Q: A tryptophan in the first helix of Plasmodium profilin lies beside a beta strand, where a minibinder is modelled to dock.

The target is this profilin: MAEEYSWDSYLNDRLLATNQVSGAGLASNGTKTTKTINEGQTILVVFNEGYAPDGVWLGGTKYQFINIERDLEFEGYNFDVATCAKLKGGLHLVKVPGGNILVVLYDEEKEQDRGNSKIAALTFAKELAESSQ

The binder starts as: MRFEQPIEANGKRATLTMREEGDTIFLSFEARVDGEEVRWYFATRDPENVRLFLNAVQRFLEQ

Predicted starting complex, target first:
Amino acid sequence: MAEEYSWDSYLNDRLLATNQVSGAGLASNGTKTTKTINEGQTILVVFNEGYAPDGVWLGGTKYQFINIERDLEFEGYNFDVATCAKLKGGLHLVKVPGGNILVVLYDEEKEQDRGNSKIAALTFAKELAESSQ
Amino acid sequence: MRFEQPIEANGKRATLTMREEGDTIFLSFEARVDGEEVRWYFATRDPENVRLFLNAVQRFLEQ
């Protein structure tokens, strides 16, 4: 399967098109690469440590850790979800099948909010889980 | 618009791709680290988010 072009269409057509998120991405660090996950400046640190006392840093921007929900049930599937916030915005990190992390950004100045962006992220994560069956 | 930039830094080989289609900017980063592939895909309609992605790539390569 042509994965790069599939992911672009998926992210745009199924997630950005909701207008509930300002950006969306998928990150894969390989099947066995745990050391890159433990870097303090990567988005994966929060899942490895279960908390982020100094905040979560994404590309040099600090997001305050809000919470992590493990095995959150959403419409018949379970996901690990972390939520972080900054002034007038934030992000959600969702562990999806295949060892990937879904990253979803929301911008309150664009009238996007934490709740609706989280639902958009989980709906997309569910679509990914359905496709992996 | 589309560009592809090979990068070699700190013993890492990687490729950064950016393209714009309509109002959406698509970014990808692919690298090999310790014999494994790292792949990041990102899409946004907000140019500030492009900087966020590029900064994350830079921080990854500096490790």

How do they meet?

A: Binder strand 4 pairs with target A24, L26 and S28, while the binder's helix covers target L58 and L105. All structures and binding effects here are computed, not measured.

Q: Binder F26 touches target D8 and N12, E36 meets target K32 and T33, and R39 pairs with target S28. Is the F26N+E36H+R39T variant predicted to be the better binder?

A: No, predicted comparable, so the start remains the baseline, which only an improvement replaces. N26 hydrogen-bonds to target N12, and H36 keeps only target K32. T39 preserves the pairing, presumably because that uses backbone atoms.

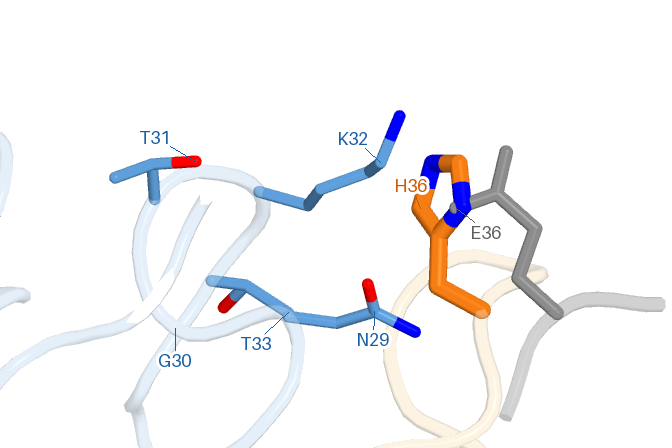
E36H near target K32 and T33, with the old side chain gray, the new orange and target residues blue. Dashes in these pictures mark polar contacts in a single prediction; a bond that most other predictions lack is treated as absent in the text.

Q: Binder E36 hydrogen-bonds to target K32 and T33, and R59 to target Q41. Does E36D+R59Y bind more tightly than the baseline?

A: No, about as tightly, by prediction. The shorter D36 still reaches both partners, while Y59 trades the hydrogen bond for contact with target G59 and G60.

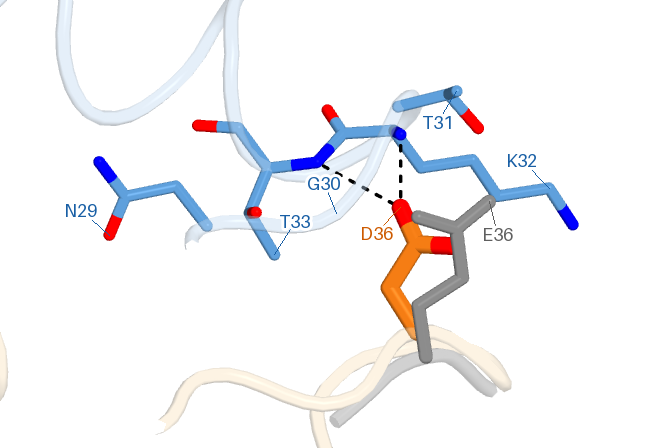
E36D beside target N29 through T33.

Q: Binder Y41 rests against target E4 and W7, and F42 against target G23, A24, G25 and L105. Is Y41S+F42L harmful or helpful?

A: Neither, the predictions suggest. Both lose packing, but S41 keeps the strand pairing and adds a hydrogen bond to target L26's backbone, perhaps compensating.

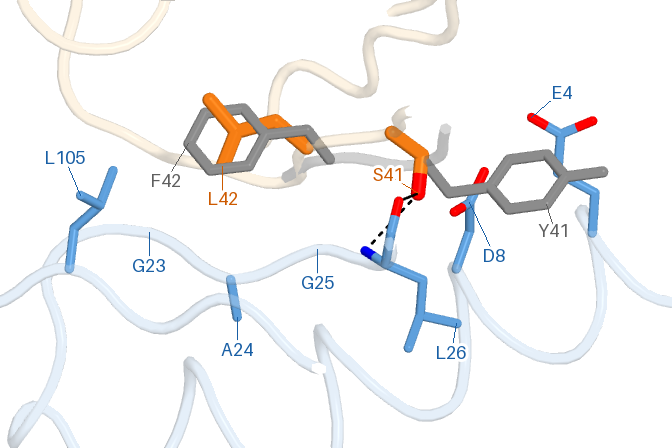
Y41S+F42L with target E4, G23 through L26, and L105.

Q: Binder T24 hydrogen-bonds to target N12, E37 grazes target S28 through G30, and F60 touches target T36. How would T24R+E37P+F60W change the interaction?

A: It likely wouldn't change it. R24 and W60 keep the same partners, and P37 adds a backbone hydrogen bond to target N29 without evident net benefit.

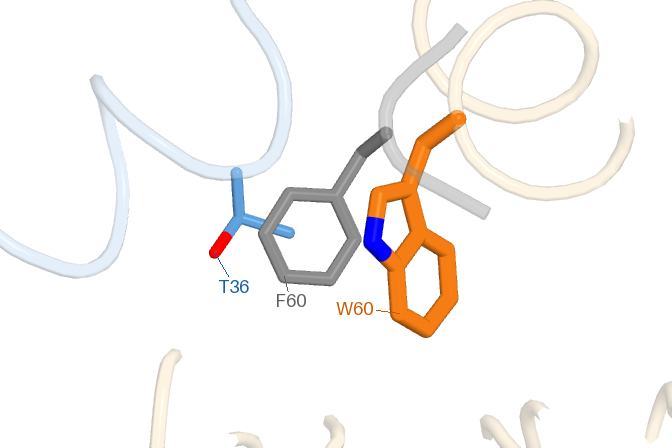
F60W beside target T36.

Q: Would T24N+Y41S, altering those contacts with target N12, E4 and W7, make the binder better?

A: Probably not; it looks unchanged. N24 still bonds to target N12 and S41 pairs with target L26, suggesting that the ring at binder position 41 is dispensable.

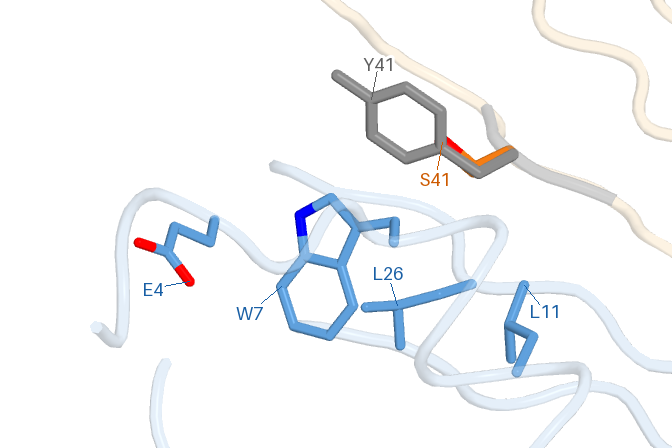
Y41S near target E4, W7, L11 and L26.

Q: Binder A43 touches target L11 and pairs with target A24; L52 covers target L58 and L105. Is A43V+L52M likely to strengthen binding?

A: Yes, that is predicted, and it becomes the baseline. V43 fits against target D8, L11, N12, L16 and A24, while M52 adds target G59. Valine plausibly fills space that alanine leaves between the target's helix and strand, though neither mutation is tested alone.

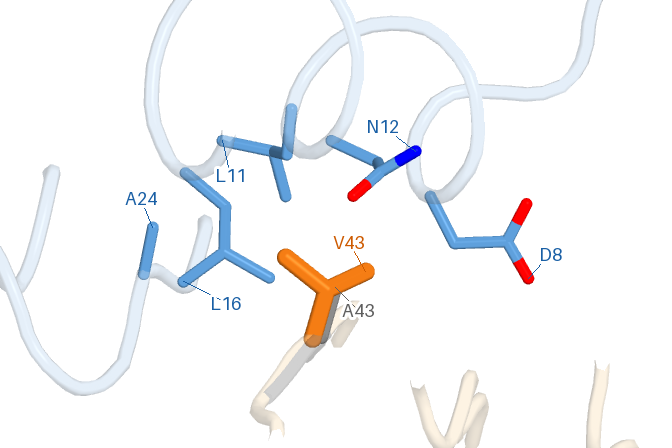
A43V among target D8, L11, N12, L16 and A24.

Q: Now binder E36 hydrogen-bonds to target T31, A56 skims target G59, and F60 has no stable partner. Is E36D+A56S+F60Y predicted to be the better binder?

A: Yes, predicted better, and all three carry forward. D36 lies against target G30 and K32 and bonds to T31's backbone, S56 changes little, and Y60 reaches target I37. Binder E37 also pairs with target G30. Longer strand pairing may help, but E36D appeared earlier in a neutral variant, so credit is uncertain.

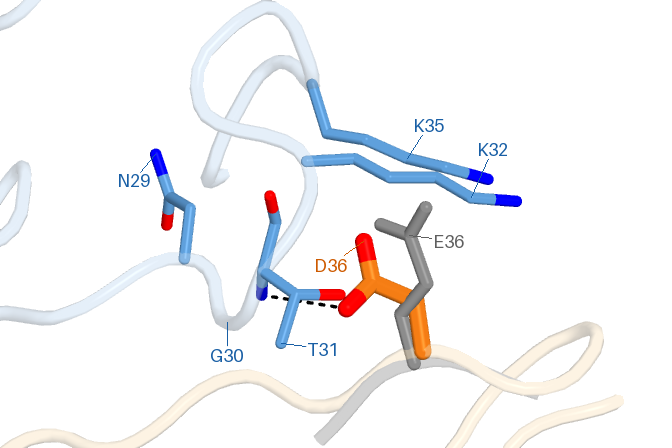
E36D beside target G30, T31 and K32.

Q: Binder F26 leans on target D8 and N12, while R59 brushes target G59 and G60. Does F26Y+R59L bind more tightly than the baseline?

A: No, it is modelled as about equally tight. Y26 adds target S9 and a hydrogen bond to N12, and L59 meets target E39. Extra contacts need not mean improvement.

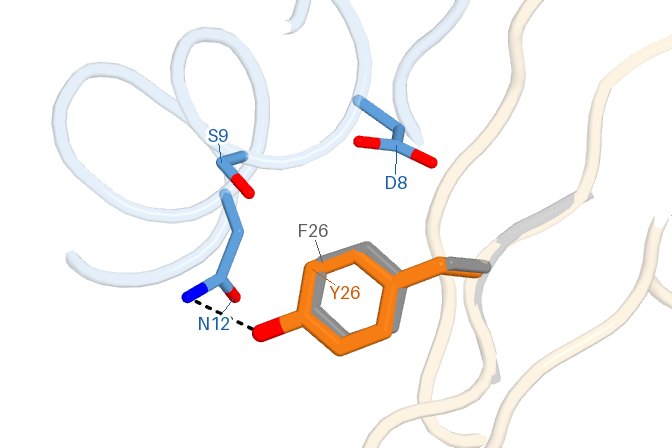
F26Y with target D8, S9 and N12.

Q: Binder R19 forms a salt bridge with target D8 and a hydrogen bond with S9; binder F42 covers target G23 through G25 and L105. Is R19M+F42I harmful or helpful?

A: Harmful, in the prediction. Both replacements hardly reach the target. Methionine cannot pair charges, and beta-branched isoleucine may cover the flat, glycine-rich surface less well than phenylalanine or leucine.

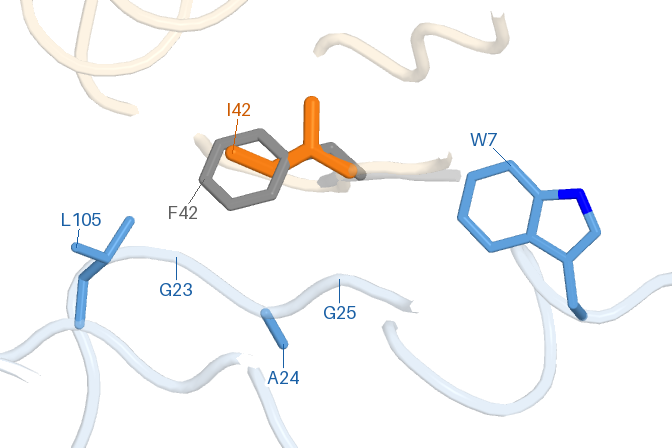
F42I near target G23, A24, G25 and L105.

Q: Binder T24 now only grazes target N12 and L16, R59 skims target G59 and G60, and Q63 touches target E39. How would T24W+R59M+Q63V change the interaction?

A: It is expected to weaken it. W24 settles on target N12 and L16 and M59 gains target N38 and E39, but V63 loses contact. Bulky tryptophan may disturb its surroundings, since binder R19 loses its bond to target S9.

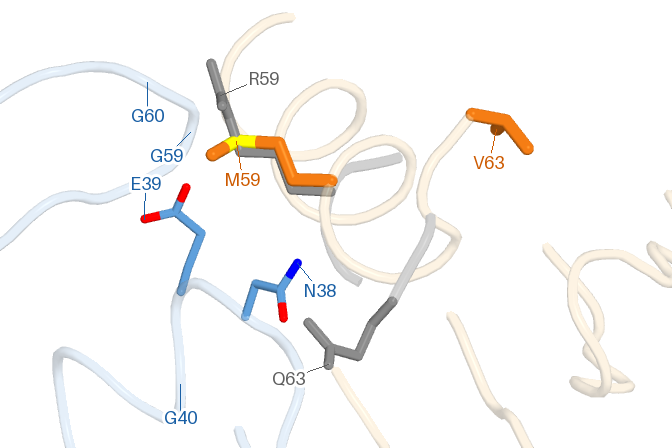
R59M+Q63V near target N38, E39, G59 and G60.

Q: Binder D34 has no lasting contact, whereas W40 lies across target G25, L26, A27 and V103. Would D34Y+W40L make the binder better?

A: Probably not; it looks worse. Y34 remains unengaged, and L40 keeps target A27 but otherwise shifts to T33 and I37. Leucine is probably too small to replace the broad indole ring.

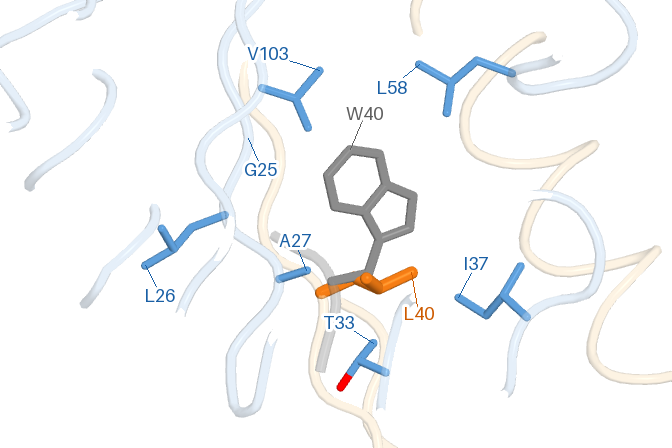
W40L with target G25 through A27, T33, I37 and V103.

Q: Binder D36 holds target G30 through K32, M52 touches target L58, and Y60 target I37. Is D36Y+M52W+Y60L likely to strengthen binding?

A: No, weaker binding is predicted. W52 gains contacts, including hydrogen bonds to target L58 and Y63, and L60 keeps target I37. However, Y36 moves to target T33 and binder E37 stops pairing with target G30, which may outweigh those gains.

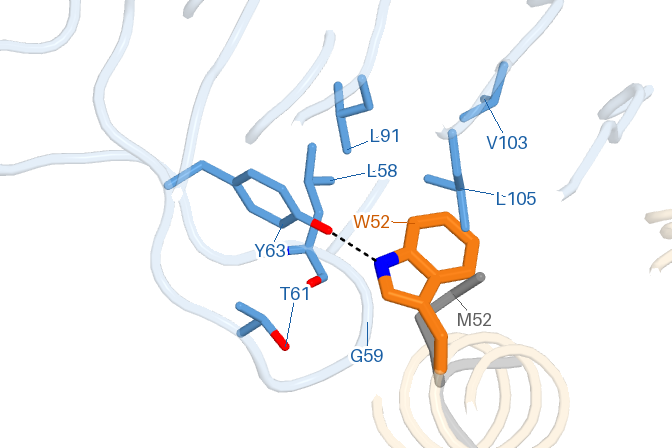
M52W among target L58, Y63, V103 and L105.

Q: Binder A9 and D34 lack stable partners, and R59 only brushes target G59 and G60. Is A9R+D34N+R59Y predicted to be the better binder?

A: Yes, predicted better, making it the baseline. Y59 rests on target E39 and bonds to G40's backbone, N34 grazes target K32, and R9 stays unengaged. Tyrosine is a plausible contributor, but it is not isolated, and it sits differently in the neutral E36D+R59Y variant.

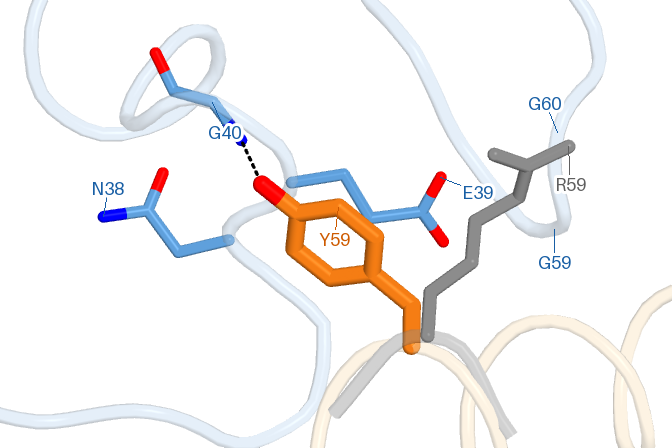
R59Y near target E39, G40, G59 and G60.

Q: Binder F29, on strand 3, touches target T36; the binder's loop residue D46 forms a salt bridge with target K110 near the like-charged D107. Does F29V+D46H bind more tightly than the baseline?

A: No, far less tightly, by prediction. V29 loses contact, and H46 touches target S22 and K110 without the bridge. Either loss could matter, although binder E48 takes over a bridge to K110, so the contacts don't fully explain the size of the drop.

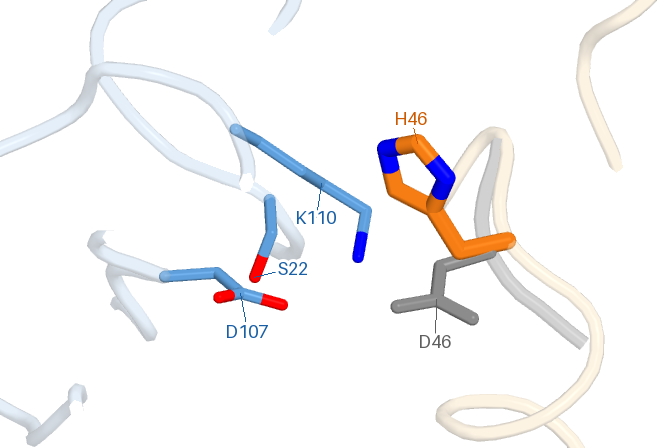
D46H with target S22, D107 and K110.

Q: Binder F29 and Y60 both now touch target T36, and R39 pairs with target S28. Is F29M+R39P+Y60S harmful or helpful?

A: Harmful, the predictions suggest. P39 keeps a backbone bond to target S28, but M29 and S60 scarcely reach target T36. Lost aromatic packing may be responsible, or proline may strain the strand.

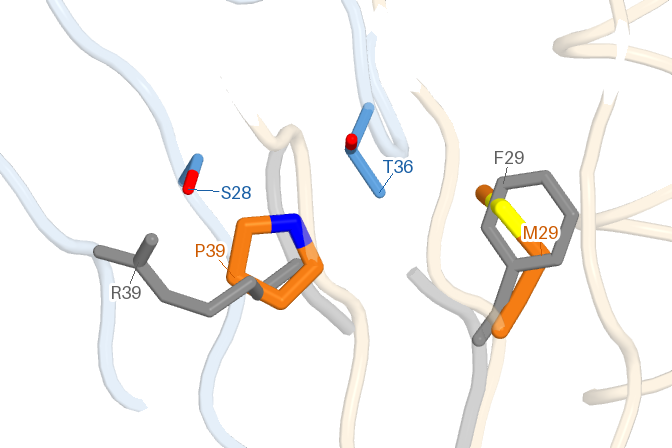
F29M+R39P beside target S28 and T36.

Q: Binder R39 pairs with target S28, W40 spans target G25 through A27, T36, I37 and V103, and N55 bonds to target G59's backbone. How would R39H+W40M+N55Y change the interaction?

A: It is predicted to weaken it greatly. H39 stays paired, but M40 retains only target A27, and Y55 touches target G59 and G60 without the hydrogen bond. As with W40L, losing the indole is a likely cause.

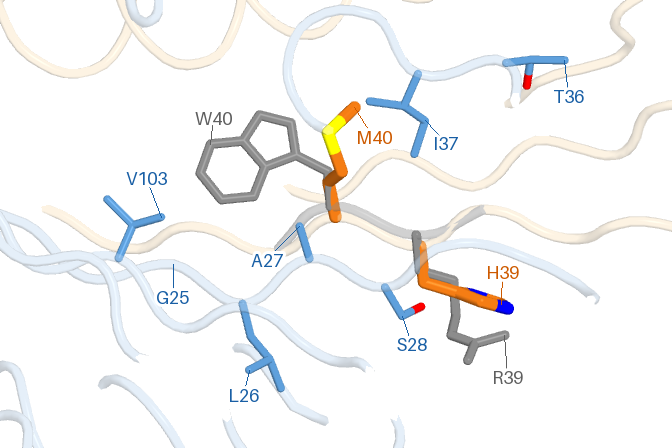
R39H+W40M with target G25 through S28, T36, I37 and V103.

Q: Which design comes out best overall?

A: The one carrying A9R+D34N+E36D+A43V+L52M+A56S+R59Y+F60Y, predicted to be far better than the start, with a confidently modelled interface.

Its sequence is: MRFEQPIERNGKRATLTMREEGDTIFLSFEARVNGDEVRWYFVTRDPENVRMFLNSVQYYLEQ

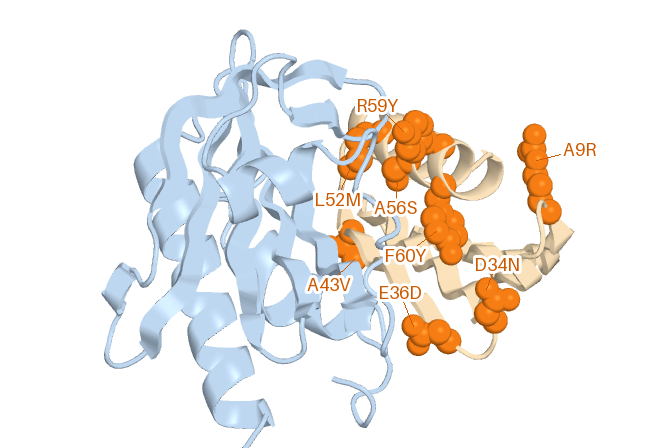
The final complex, with the target pale blue, the binder pale orange and side chains that differ from the start as orange spheres.

Q: What does this target want from a binder?

A: The predictions favor a strand paired with target A24, L26 and S28, carrying tryptophan at binder position 40, phenylalanine at 42 (leucine seems tolerated) and compact, hydrophobic valine at 43. Positions 39 and 41 appear to work mainly through their backbones.

Around that strand, they favor binder R19 and D46 opposite the charges of target D8 and K110, a short aspartate at 36 against the target's loop, methionine at 52 on target L58, and aromatics at 29, 59 and 60 near target T36 and E39.

They disfavor variants that shrink binder W40, remove those charges, strip the rings from around target T36, or put large aromatics at binder 24, 36 or 52. Because the mutations come in groups, each single-position preference remains an inference.